# Side-chain swaps in a minibinder for cyclic pyranopterin monophosphate synthase

The target is a bacterial cyclic pyranopterin monophosphate synthase.

Target sequence: MEKKLSHINASGNAEMVDVSEKQVSSRIAIASGRVLFPTEVYKELRQQDFLGKKGSIVQTAVIAGIQGVKKTSELIPLCHQINLTKIDVDIVPGDNQFLITCTVKCDGKTGVEMEALTGVSVAALTLYDMCKALSQDIVISTIQLERKSGGKNDYER

Starting binder: GDELERLFREVESLARQLAEEGVEDEDLAEAFQAVQEAWQLLVDDPDLAADATDRRAAREFFLSIIALFRRELRKARRRR

All structures and outcomes here are computed predictions, not laboratory measurements.

## Helix 2 against the target helix

Design 1 makes the swap L41M in the binder's helix 2 and ranks far higher than the start. Leucine rests against target Q67 and K70; methionine keeps both and also reaches I66. Its longer, flexible side chain probably fits this surface better. This design becomes the incumbent, the best so far and the basis for further swaps.

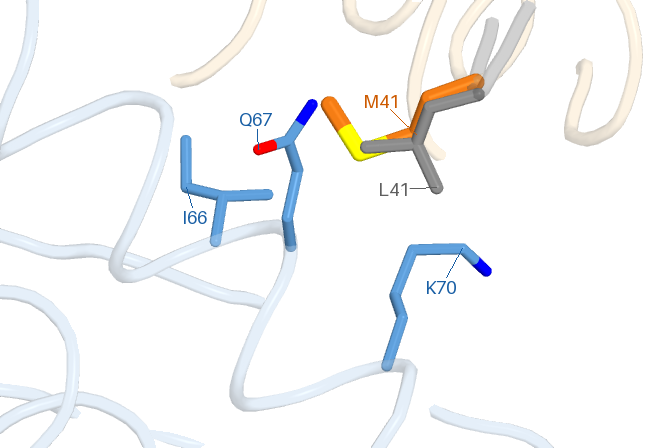
L41M beside target I66, Q67 and K70, with the old side chain gray, the new one orange and target residues blue. The close-ups each come from a single predicted structure, whose polar contacts are dashed; some don't hold up in repeat predictions, and the text doesn't count them.

Design 2 adds A34F, also in helix 2, and outperforms the incumbent in silico. Alanine has no lasting contact, whereas phenylalanine lies against target T60, I63 and A64, plausibly burying a largely nonpolar patch. The incumbent now carries L41M and A34F.

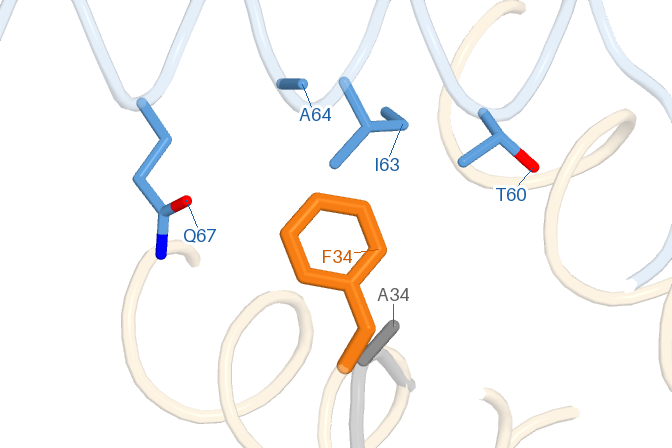
A34F with target T60, I63, A64 and Q67.

## Helix 2 and the connection to helix 4

Design 3 pairs M41G with the loop swap D51E and ranks far lower. Glycine only grazes target K70, giving up methionine's packing. E51 brushes target T85 in place of aspartate's salt bridge to K86, and binder L48 leaves target I66. Either swap could be responsible, and neither is kept.

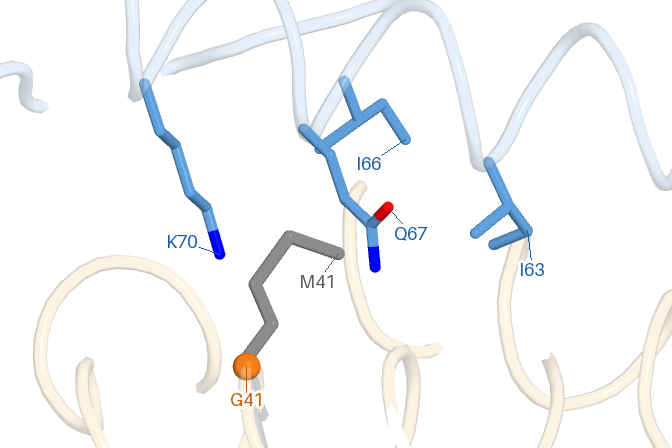
M41G with target I63, I66, Q67 and K70.

With A31W in helix 2 and L48E in helix 3, design 4 underperforms heavily in silico. In the incumbent, A31 sits against target K54 and L48 against target I66. The variant cannot be placed reliably, so crowding by tryptophan and a charge beside a nonpolar surface are only possible explanations.

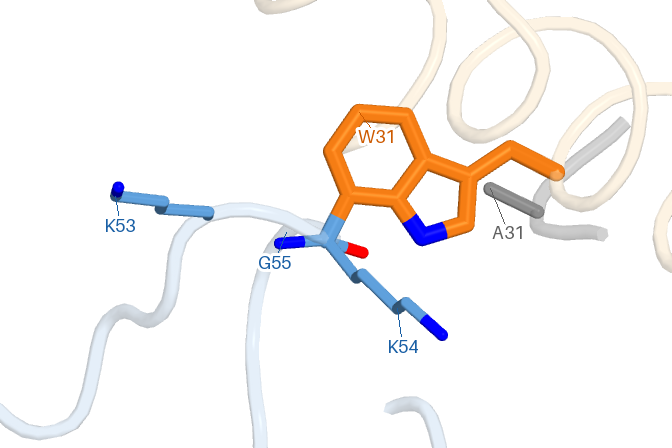
A31W with target K53, K54 and G55.

Design 5 makes D51Q alone and ranks far below the incumbent. Neutral glutamine leans on target T85 instead of pairing with K86. Binder F34 gains target Q67, but binder D45 and L48 lose their packing on target K70 and I66, respectively. Here the new contacts apparently fail to make up for the salt bridge.

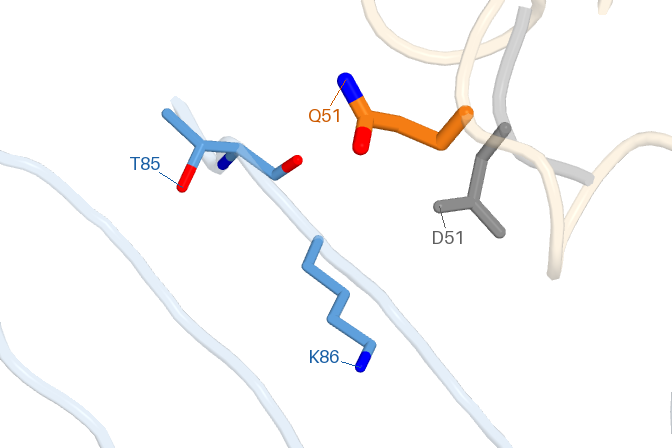
D51Q with target T85 and K86.

Design 6, L42I in helix 2, also ranks far lower. Neither residue holds a contact with the target. Elsewhere, binder F34, D45 and L48 change as in design 5, and binder D54 gains a salt bridge to target K70. Isoleucine branches near the backbone and may disturb the helix, but any effect appears indirect.

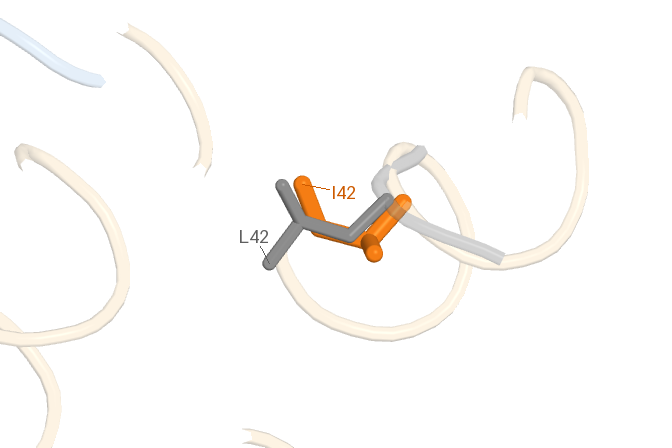
L42I, with no target residue near enough to draw.

## Contacts along helices 2 and 4

Design 7 combines D27Q in helix 2 with F61S in helix 4 and underperforms by a wide margin in silico. Beforehand, D27 meets target K53 and K54, while F61 covers target Q59, T60 and I63. Afterward, no dependable binding arrangement emerges. Small, polar serine is a poor substitute for an aromatic ring, although its effect cannot be separated from that of D27Q.

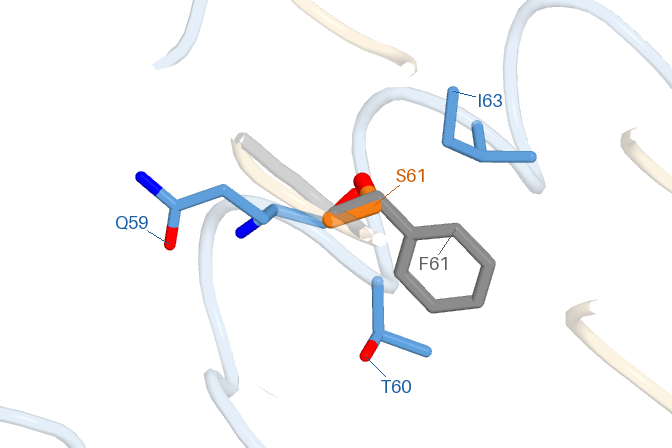
F61S with target Q59, T60 and I63, the variant overlaid on the earlier design's pose.

E37T in helix 2 and D45Y in the following loop give design 8, which ranks much lower. The incumbent's E37 hydrogen-bonds to target Q67, and its D45 forms a salt bridge with target K70. Threonine is shorter and tyrosine uncharged, so both links may suffer, but the variant's placement is uncertain.

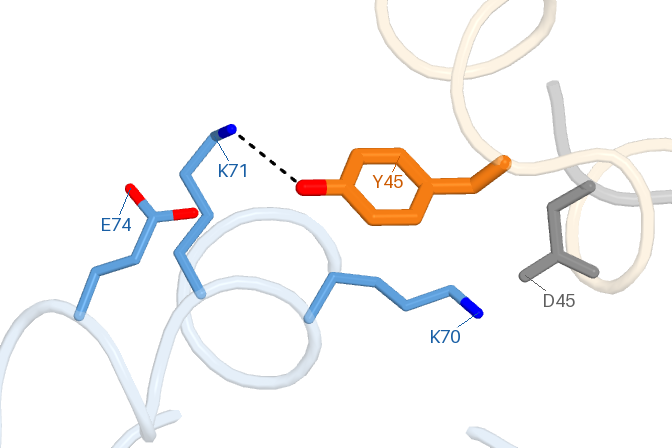
D45Y with target K70, K71 and E74.

Design 9 introduces A58V in helix 4 and ranks lower. Alanine scarcely reaches target I63, while valine presses against it. The added contact does not explain the decline; valine's weaker preference for helices may contribute.

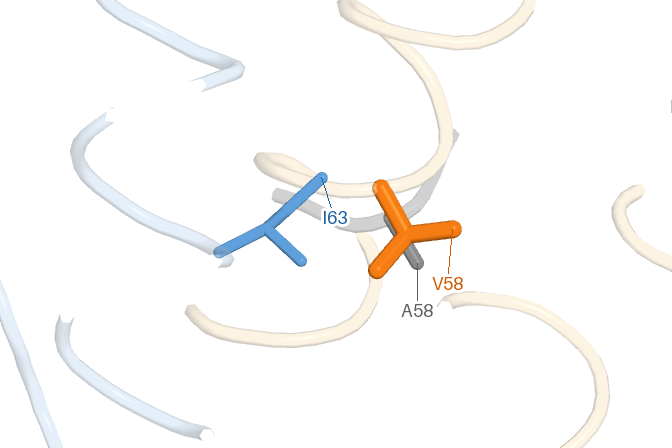
A58V with target I63.

Design 10, carrying F34H and the helix 4 swap A57W, greatly underperforms in silico. In the incumbent, F34 covers target T60, I63 and A64, and A57 skims target V62 and I63. The new contacts cannot be assigned with confidence. Histidine may be too polar for its patch, or tryptophan too large for its space.

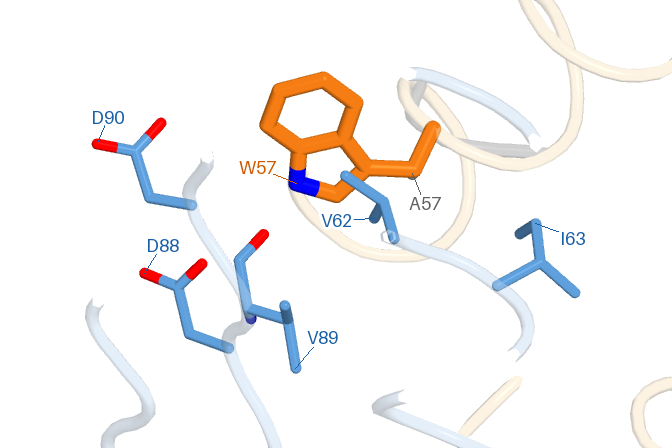
A57W with target V62, I63, D88, V89 and D90, the variant overlaid on the earlier design's pose.

Design 11 makes E30D and F34L in helix 2 and ranks far lower. D30 preserves the salt bridge to target K54 and also nestles against it. L34 only brushes target T60 and Q67, losing the ring's packing. That loss is the likelier cause and agrees with design 2, though the swaps are not tested separately.

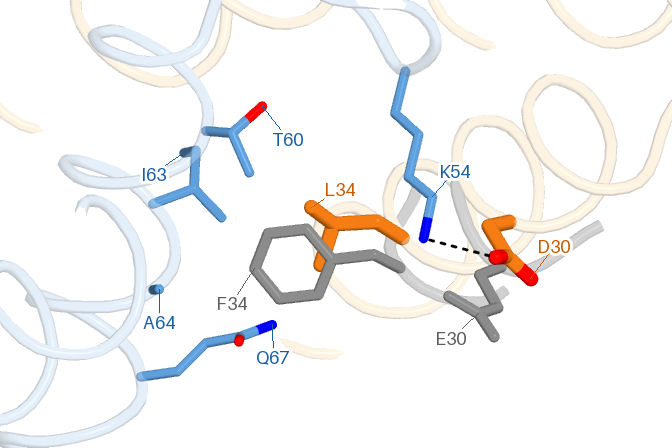
F34L and E30D with target K54, T60, I63, A64 and Q67.

Design 12, T53W in helix 4, underperforms sharply in silico. Threonine lightly touches K86 and D88 on the target strand, whereas tryptophan lies on I63 and I66 of the target helix. Binder F34 gains target Q67, and binder L48 loses target I66. The change of partners suggests that the bulky ring shifts how the binder sits.

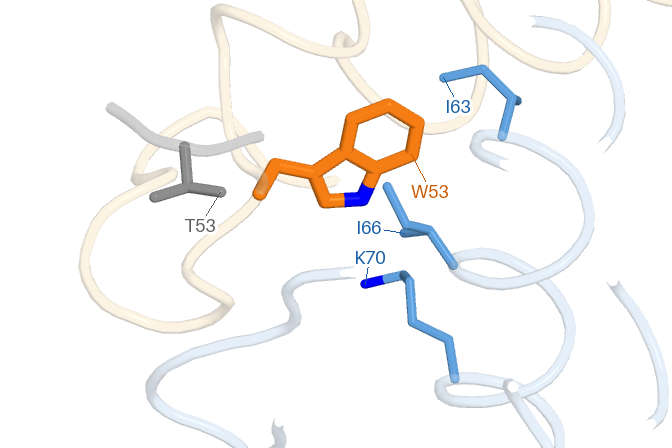
T53W with target I63, I66 and K70, the old binder overlaid on the new pose.

## Around the target's lysines and Q59

Design 13 brings D27Q and D45Y together and ranks far lower. The original aspartates meet target lysines, D27 at K53 and K54 and D45 at K70, and the variant has no trustworthy pose. Removing negative charge beside lysines is a plausible cost, though neither swap is ever tested alone.

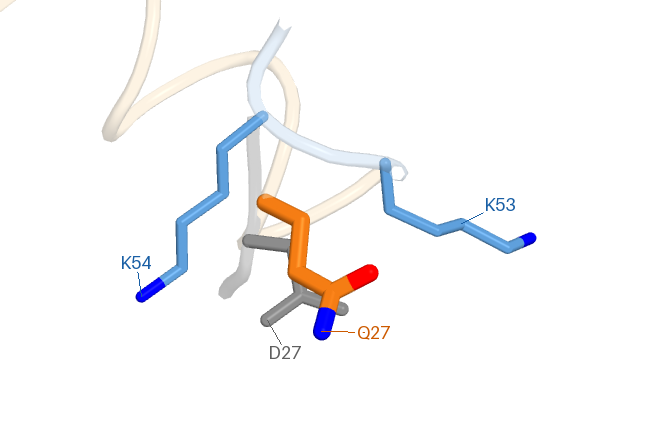
D27Q with target K53 and K54.

Design 14 places E60H in helix 4 and ranks about level with the incumbent. Both side chains rest on target Q59, suggesting that this contact does not need a negative charge. The swap is not carried forward.

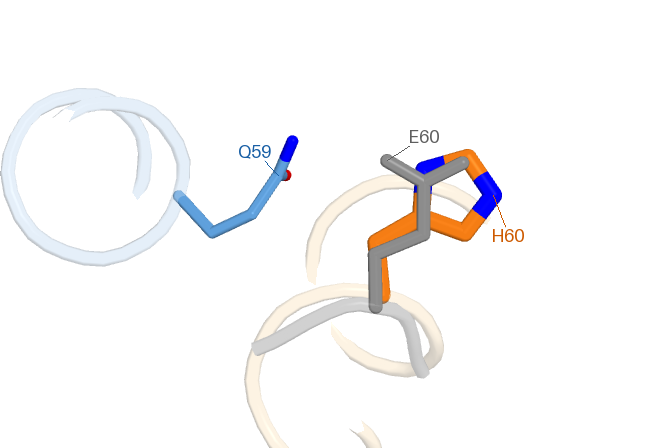
E60H with target Q59.

With L28E in helix 2, design 15 ranks much lower. Leucine has only a glancing contact with target K53, and glutamate has none that persists. So small a change at the interface explains little; the leucine may instead support the binder's own fold.

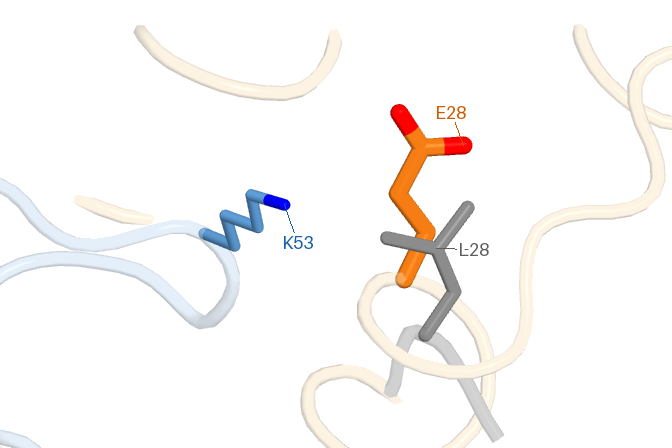
L28E with target K53.

## The target strand and neighboring I66

Design 16 combines D51Q with D54V in helix 4 and outperforms the incumbent, still design 2, in silico. Q51 gives up the salt bridge to target K86 but hydrogen-bonds to the target backbone at L84 and I87, lying along T85 and K86. Binder D54 only skirts target I66, I87 and D88, whereas V54 settles against I66. Binder T53 gains a hydrogen bond to the backbone of target I87, while binder L48 leaves target I66.

This design differs from design 5 only by D54V, so valine helps when Q51 is present, perhaps by seating the loop where glutamine can reach the backbone. Its effect without Q51 is unknown. Both swaps join the incumbent.

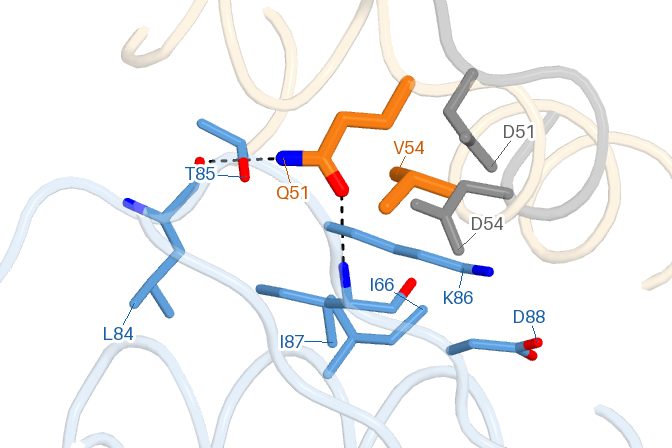
D51Q and D54V with target I66, L84, T85, K86, I87 and D88.

Design 17 makes V54Y and ranks far below the new incumbent. Tyrosine keeps target I66, adds I63 and hydrogen-bonds to Q67. Binder A57 gains packing on target V62 and I63, and binder S64 bonds to the backbone of target S56. However, binder F34, D45 and L48 lose their packing on target A64, K70 and I87, respectively. The large ring seems to make its contacts at the expense of the existing fit.

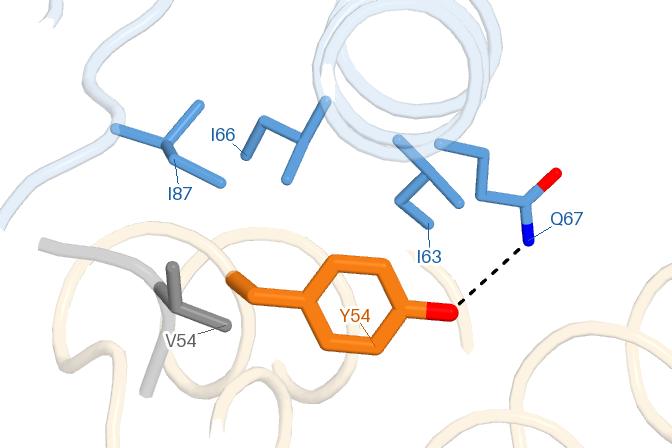
V54Y with target I63, I66, Q67 and I87.

## The whole interface

The best overall is design 16, which carries A34F, L41M, D51Q and D54V. It ranks far higher than the start, and its interface is predicted with confidence.

Final binder: GDELERLFREVESLARQLAEEGVEDEDLAEAFQFVQEAWQMLVDDPDLAAQATVRRAAREFFLSIIALFRRELRKARRRR

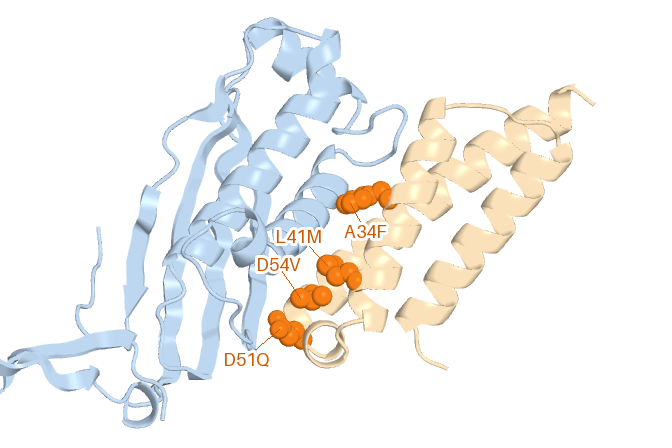
The final complex, with the target pale blue, the binder pale orange and side chains that differ from the start as orange spheres.

The predictions favor nonpolar cover along the target helix: aromatic rings at binder positions 34 and 61 around target T60 and I63, a flexible methionine at 41 across target I66, Q67 and K70, and a compact valine at 54 against target I66. With that valine present, they favor glutamine at 51, which joins binder T53 in hydrogen-bonding to the target backbone. The best design also keeps acidic D27, E30 and D45 facing the target's lysines, a small A31 and a nonpolar L48, although the evidence for these, as for F61, comes from paired swaps. Binder position 60 accepts glutamate or histidine.

The predictions disfavor large aromatics at binder positions 53 and 54, valine at 58, and glutamine at 51 while aspartate remains at 54. They also favor keeping binder L28 and L42, even though these leucines have little or no contact with the target.